# Mutational analysis of a minibinder against a putative ATP-grasp superfamily ATP-dependent carboligase

Target carboligase: MRARSQSNSSAVLIAAISGRALAAAARRAGYRALVADFFCDDDTRALAERTAMLPGDLHKGIDPDRIISTLTKLSNREEPLALICGSGFERLPGLIDTLAARFPLAGCAGDSIRRVKDPERFAADCAELGIPHPEIRRQRPDDPHNWLLKRDGGAGGTHIGRANGDAAAPGRYFQRFVEGSSVSALFVGDGSQAHVVGFSRQFASPTTAAPYRYGGAVRLRRLDRKDAVTIESWLSLLTRRCNLVGLCSADLIRNAQGYHLLEINPRPGATLDIFDADEASPMEAHLDAARGKPIRLPVFSDCMASMIAYTDRPLESFPQIDWPGWAADRQAAGTKLRAGDPVCTIFARGPNIRAARQTLNARARELKRQWAGGIRP

Starting binder: MKLSLAERLRILPKEIRDVFEEFLESVEDHYRESGELDREALEVFLQNLIQDFEELFEEFIEEVE

Backbone model:
Amino acid sequence: MRARSQSNSSAVLIAAISGRALAAAARRAGYRALVADFFCDDDTRALAERTAMLPGDLHKGIDPDRIISTLTKLSNREEPLALICGSGFERLPGLIDTLAARFPLAGCAGDSIRRVKDPERFAADCAELGIPHPEIRRQRPDDPHNWLLKRDGGAGGTHIGRANGDAAAPGRYFQRFVEGSSVSALFVGDGSQAHVVGFSRQFASPTTAAPYRYGGAVRLRRLDRKDAVTIESWLSLLTRRCNLVGLCSADLIRNAQGYHLLEINPRPGATLDIFDADEASPMEAHLDAARGKPIRLPVFSDCMASMIAYTDRPLESFPQIDWPGWAADRQAAGTKLRAGDPVCTIFARGPNIRAARQTLNARARELKRQWAGGIRP
Amino acid sequence: MKLSLAERLRILPKEIRDVFEEFLESVEDHYRESGELDREALEVFLQNLIQDFEELFEEFIEEVE
């Protein structure tokens, strides 16, 4: 059976810092992808019917004054089935509302984003709902080593670090450090209930400037049943409280006291690739939730992992390499790169977490040798 | 796949060594990039290492008959 009509058909308009994963998911679900992102790289252009540069840049973020004209031009007089917003809008909830007036938004509206991304409001909602959540403060704590400094609406772990000599500042807050193992839940909110797609463990790829920079994730086969039910019930309470619609993720820490909910990201995120499937795709669930339709979720029988491979050194001109099929977000030959710049995303599968991670790490070493020009330690 | 305890223990030392080698590579790569061993990055590398061992031992338990 086809996932969607063949000659089809319905187009999905995507706006994100990086649109590649969403474009891939849309195509696997049988939709045409129209993508605005900051990169317009070869992967995205191959997946999308049309691409456009999203106005703004990684430093300043999305330019709210030019995005409507960009998306209108990208649509080329066609009415898309949906607009899907990826990362980059968390600090711009009013822009989401402006876009929803012009395009058929599938996902969380501006009020939902405001509520879940305001650290004080989120902490209050968790406390009222009985959901364990670390203490947060706007003022510098007396014991800063036990706290993380975070930005309102931040993503990707950049600019998160232990709070040492940092002063309080607008748009930043302190979160009590919770020791434990990172777990993330991918879920679909339907405004009333959360439907967990699955769980992953995320790991960091630290730099001196960004010790909690996102490194990658591995999809778990399962979580303990009682824990999974508990987490889904918390996410359902928050879905109803905050009117969460479509794909979202929750970041948690597990320790001896149980699970602690750190944050919700009210949009599709970095782990989408490791949860995509041929049947009952998460993209279809996202769209169905936004349209008030019954949600079907995939079932997984293996582990899948992904990581971002960063360069540890500047490269004046990125070399031509032989890109394998398990790499995406592939850097173009001739590009000038700084230390810490992303080079690609690497995928691996395995029958268990250890096997998937071992393959992932071996693949990373193989590719790094190619752009290092065979330099040996 | 389920193994006897004895069979599973024969595999474990290599798995432990592989996890440590991955940790050491991360530390070496960071030092090469930055020229220093900063405390906060080392703490994150240790957190990753602990998580990797937790994953290894959870799978160890699941794979023993």

The site combines an arginine-rich surface (R201, R354, R357, R365) with a loop presenting P206, T208, P211 and Y212, near R162. The binder meets it with two largely acidic helices and their connecting loop. Throughout, residues numbered up to 65 are the binder's, and higher numbers are the target's.

All structures and binding outcomes are computed, without experimental support. Each candidate is compared with its parent, the best design up to that point.

## V19A/D29H

The predicted binding outlook for V19A/D29H is strongly negative. In the parent, V19 rests against target R354, while D29 lies near the like-charged D312. The candidate cannot be placed reliably, so its contacts are unknown. Alanine may sacrifice useful packing, but neither mutation is isolated. The starting design is kept.

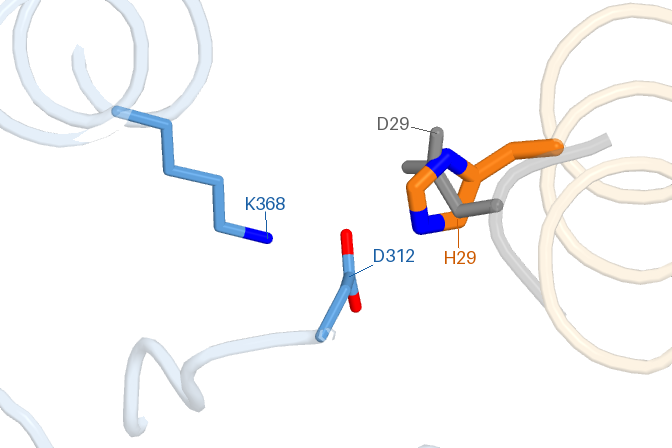
D29H near target D312 and K368, with the old side chain gray, the new one orange and target residues blue. These views use one predicted model apiece and draw its polar contacts as dashes; the discussion ignores those that don't recur across predictions.

## D18S/D29H/S34E

In simulations of the complex, D18S/D29H/S34E is predicted to bind less favorably than the parent and is dropped. Along helix 1, position 18 remains peripheral, while H29 and E34 gain hydrogen bonds to target D312 and T208, respectively. However, R32 loses its salt bridge to D312, and Q51 its bond to the S182 backbone. These losses may outweigh the gains.

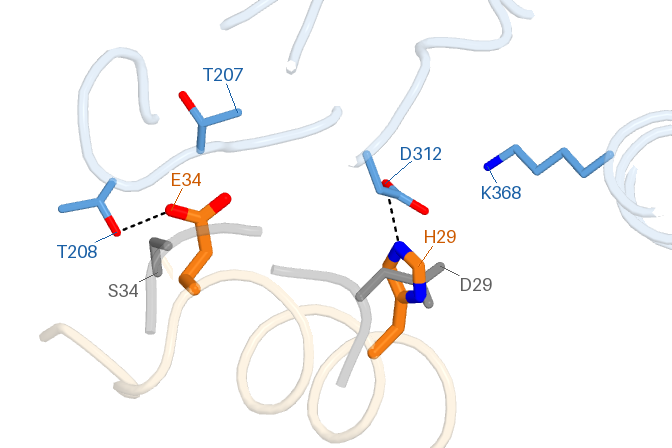
D29H and S34E with target T207, T208, D312 and K368.

## E36T/E55Q/E62W

As modelled, E36T/E55Q/E62W appears to weaken binding and is discarded. E36 and E62 only graze the target in the parent, whereas E55, in helix 2, pairs with R201 and R357. Neutralizing that acid is a plausible cost, although the candidate has no dependable pose to confirm it.

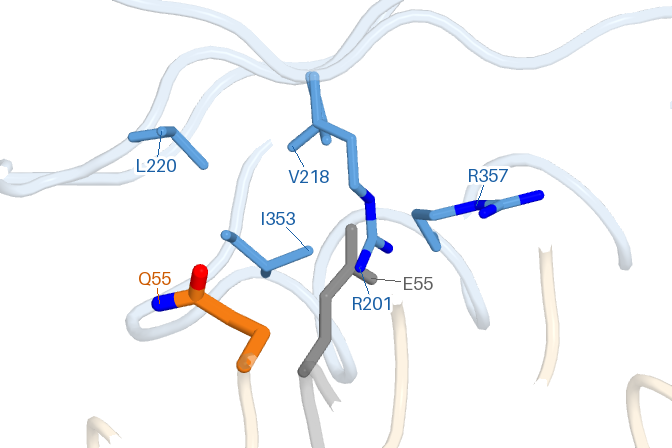
E55Q with target R201, I353 and R357.

## E40I/E55D/E58D

The computed outlook for E40I/E55D/E58D is positive. Early in helix 2, I40 gives up a hydrogen bond to the target R162 backbone but still lies against R162 and P211, where a nonpolar side chain may fit better. The shorter D55 keeps the R201 salt bridge and loses that to R357, while D52 gains one to R354. D58 makes no persistent contact. Credit cannot be divided, and all three mutations enter the new parent.

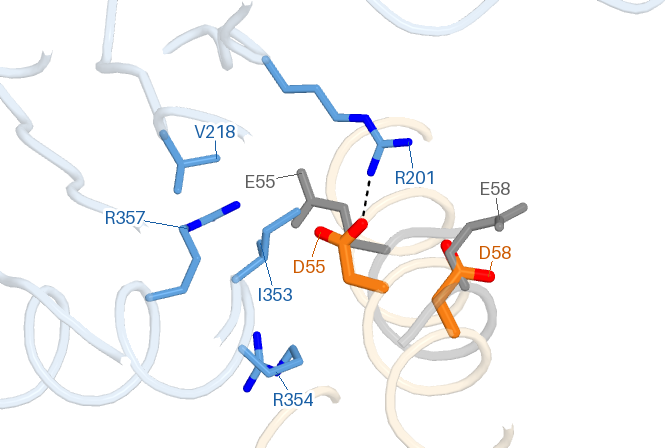
E55D and E58D with target R201, I353, R354 and R357.

## E43H

Simulated with the target, E43H is predicted to bind far less favorably than the parent. The salt bridge from helix 2 to target R162 disappears, and histidine merely brushes F177. E22 also loses its pairing with R354. A mostly neutral ring seems a poor substitute for a carboxylate facing arginine, and E43 stays.

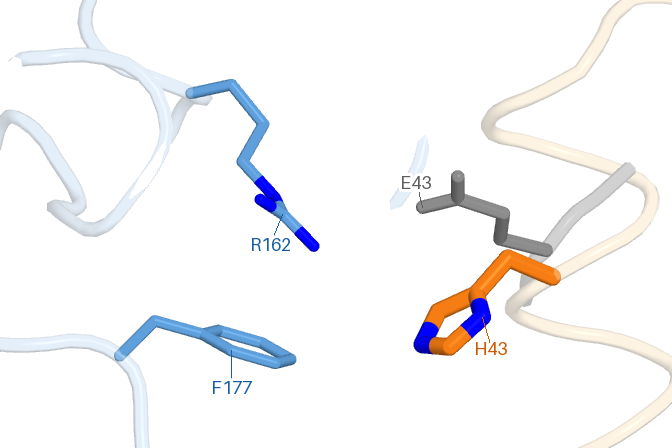
E43H with target R162 and F177.

## Q51G

As modelled, Q51G appears to improve binding. Glutamine, midway along helix 2, hydrogen-bonds to target S181 and leans on R201; glycine instead bonds to R201 through its backbone. N48 gains packing against F203, D58 a salt bridge to R254, and E59 a bond to the I353 backbone. Although glycine usually destabilizes helices, removing this side chain may let the helix seat better. Q51G is carried forward.

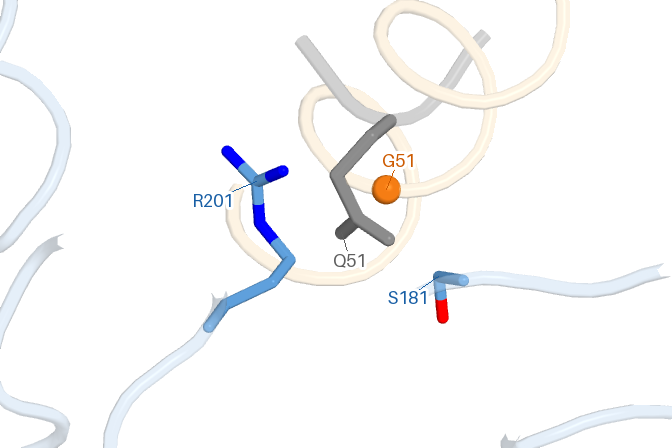
Q51G with target S181 and R201.

## D18S

The predicted outlook for D18S is about neutral. Aspartate and serine both hydrogen-bond from helix 1 to target Q358, an interaction that needs no charge. E62 loses a salt bridge to R221 with little apparent effect. The parent is unchanged.

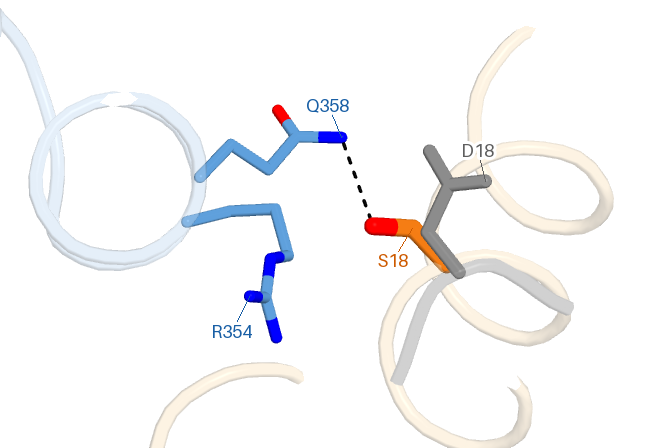
D18S with target R354 and Q358.

## V44F

In the modelled complex, V44F binds much less favorably than the parent. Both side chains sit against target P206, P211 and Y212, and Q47 loses a hydrogen bond to the G180 backbone. The contacts alone hardly explain so large a drop, but the ring may be too bulky for a recess that accommodates valine. V44 is retained.

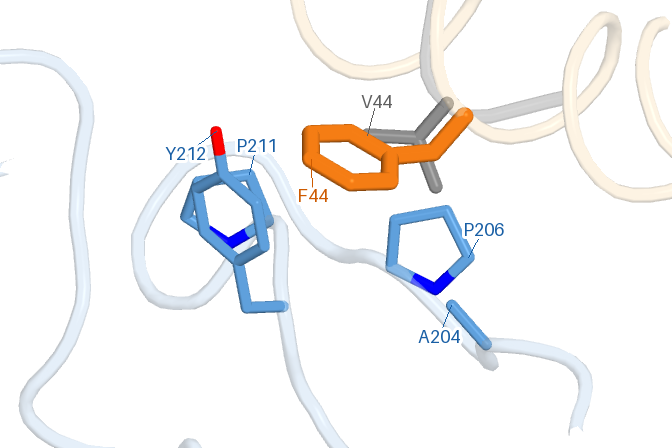
V44F with target A204, P206, P211 and Y212.

## S34E/A41V

As modelled, S34E/A41V leaves the binder better at binding and becomes the parent. At the end of helix 1, S34 scarcely reaches target T208, whereas E34 lies along T207 and T208 and hydrogen-bonds to the latter's side chain and backbone. In helix 2, V41 extends alanine's P206 contact to T207. Fuller coverage of this loop probably helps, though neither mutation is tested alone.

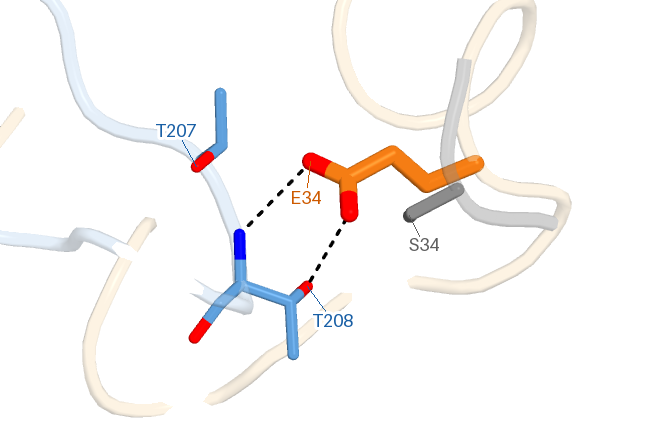
S34E with target T207 and T208.

## V41R/E43V/Q47R

The computed outlook for V41R/E43V/Q47R is strongly negative, and the parent stands. No reliable pose emerges. The mutations replace a compact contact with target P206 and T207, remove the acid facing R162, and add positive charge near a basic surface. A cost from E43V would agree with the E43H result.

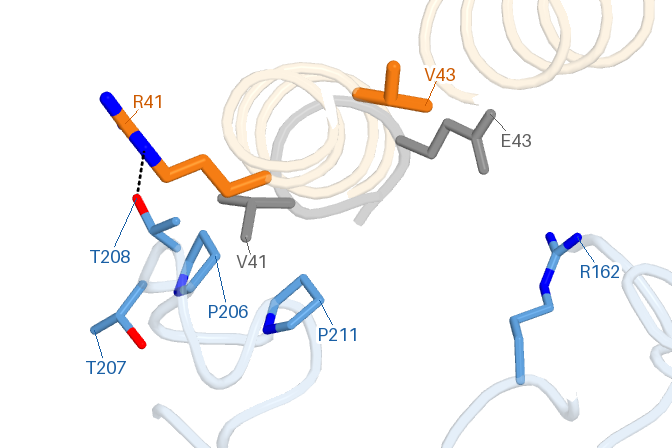
V41R and E43V with target R162, P206, T207 and P211.

## D38Y/I50D

In the simulated complex, D38Y/I50D is predicted to bind far less favorably than the parent and is set aside. Its placement is uncertain. In the parent, loop residue D38 contacts target T208, while I50 hardly meets S181. Aspartate at 50 might disturb the binder's own helical packing, and tyrosine might crowd the loop.

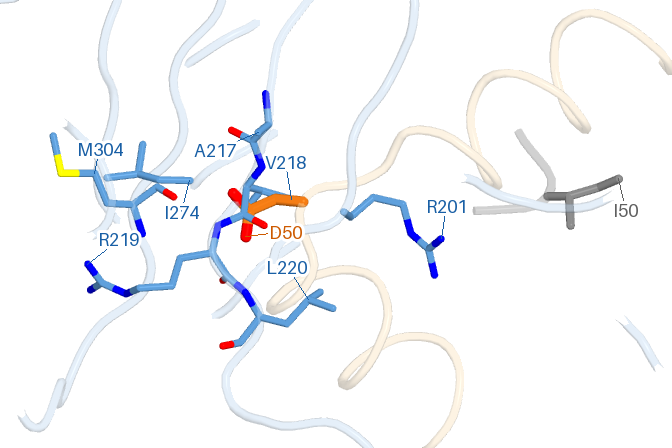
I50D, with the variant laid onto the earlier design's pose, shown with target R201, V218, R219 and L220.

## V41H/V44L/E59Q

In this model, V41H/V44L/E59Q is expected to impair binding severely and is not adopted. No trustworthy arrangement of the complex is found. Both valines facing target P206 are enlarged, and the acid beside N352 and I353 is neutralized. Crowding at 44 would fit V44F, but any of these changes could contribute.

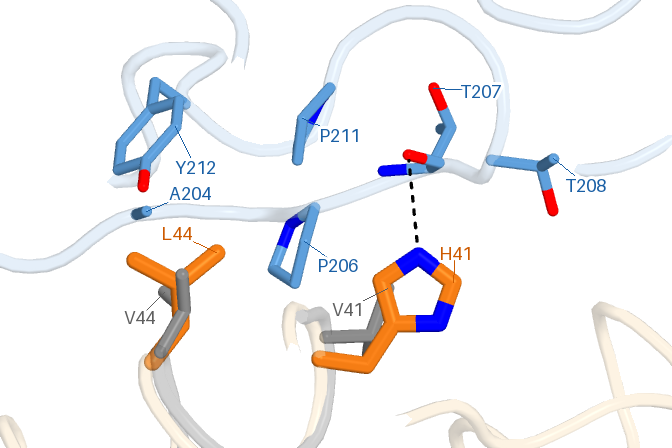
V44L and V41H with target P206, T207, P211 and Y212.

## H30S/E36Q/G51M

The predicted outlook for H30S/E36Q/G51M is negative, so the parent is kept. Positions 30 and 36 have little target contact before or after. M51 packs against S181, S182 and F203, but glycine's backbone bond to R201 is gone, as are the N48–F203 and D58–R254 contacts that arrived with Q51G. This reversal suggests that a long side chain here obstructs its neighbors.

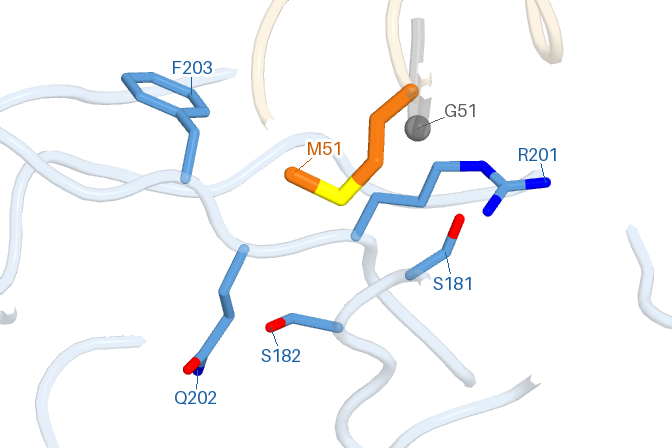
G51M with target S181, S182, R201 and F203.

## E22D/E54Q

In simulations, E22D/E54Q is predicted to bind about as favorably as the parent, which remains in place. D22 preserves the salt bridge to target R354 and the hydrogen bond to N361. Q54 keeps its bond to S181 but loses salt bridges to R201 and R254. A new D52–R201 pairing may compensate.

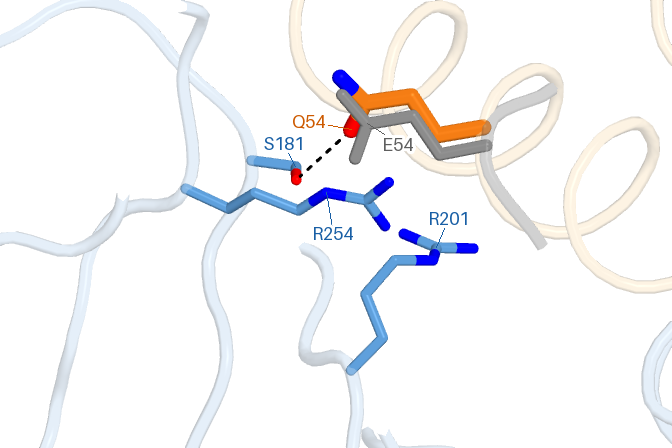
E54Q with target S181, R201 and R254.

## F45M/N48Y/E59K

As modelled, F45M/N48Y/E59K leaves the binder much worse at binding and is rejected. M45 still touches target P206, and Y48 retains the F203 packing and A204 backbone bond. K59, however, loses its hold on I353 and only skims N352, while D18 and E22 lose hydrogen bonds. Charge reversal near R354 is a plausible cause, although the other mutations may share responsibility.

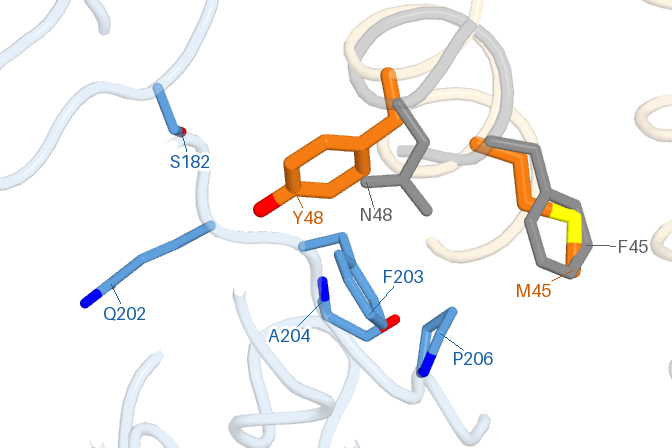
N48Y and F45M with target F203, A204 and P206.

## D18S in the S34E/A41V background

The computed outlook for D18S on this parent is again about neutral. Serine maintains the hydrogen bond to target Q358 and adds packing there. Gains elsewhere, including an E63–R221 salt bridge, bring no clear benefit, and D18 is retained.

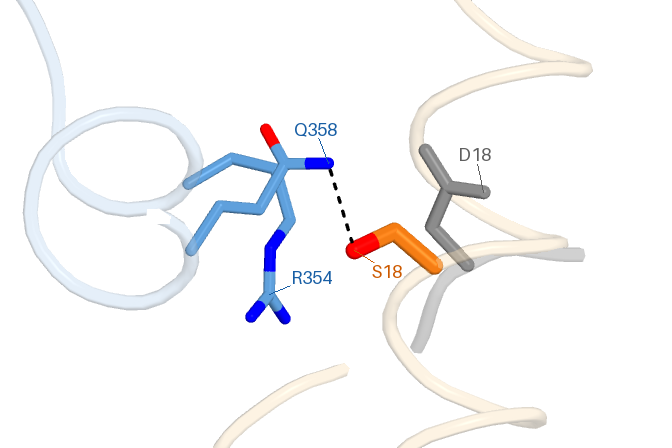
D18S beside target R354 and Q358.

## Best design and target preferences

The best design carries S34E/E40I/A41V/Q51G/E55D/E58D. Its interface is modelled with confidence, and it is predicted to bind far better than the start.

Final binder: MKLSLAERLRILPKEIRDVFEEFLESVEDHYREEGELDRIVLEVFLQNLIGDFEDLFDEFIEEVE

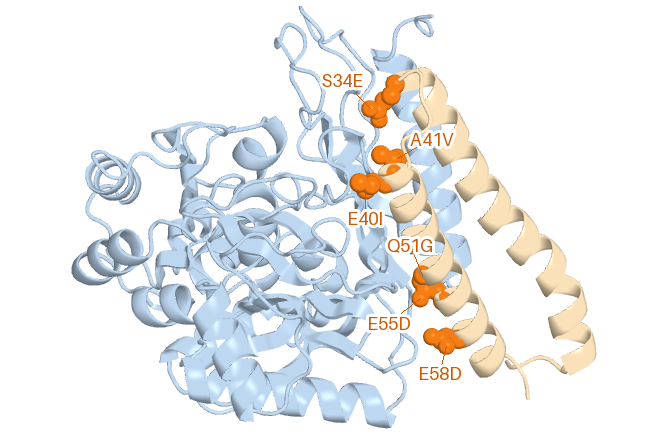
The final complex, with the target pale blue, the binder pale orange and side chains that differ from the start as orange spheres.

The predictions favor acids opposite the target's arginines. The clearest case is E43 against R162. E22 and E25 meet R354 and R365, while D52, E54, D55, D58 and E62 together engage R357, R201, R254, R221 and R222. E59 bonds to the I353 backbone. There is some latitude, since D18S and E22D/E54Q are tolerated.

Against the target's P206–Y212 loop, the favored arrangement is aliphatic I40, V41 and V44, with E34 hydrogen-bonding to T208; of these, only position 44 is tested alone. At 51, glycine is preferred, apparently leaving room for neighboring contacts.

The predictions argue against bulk at 44, long side chains at 51 and loss of the acid at 43. Less directly, combined mutations also discourage large residues at 41 and added positive charge on helix 2.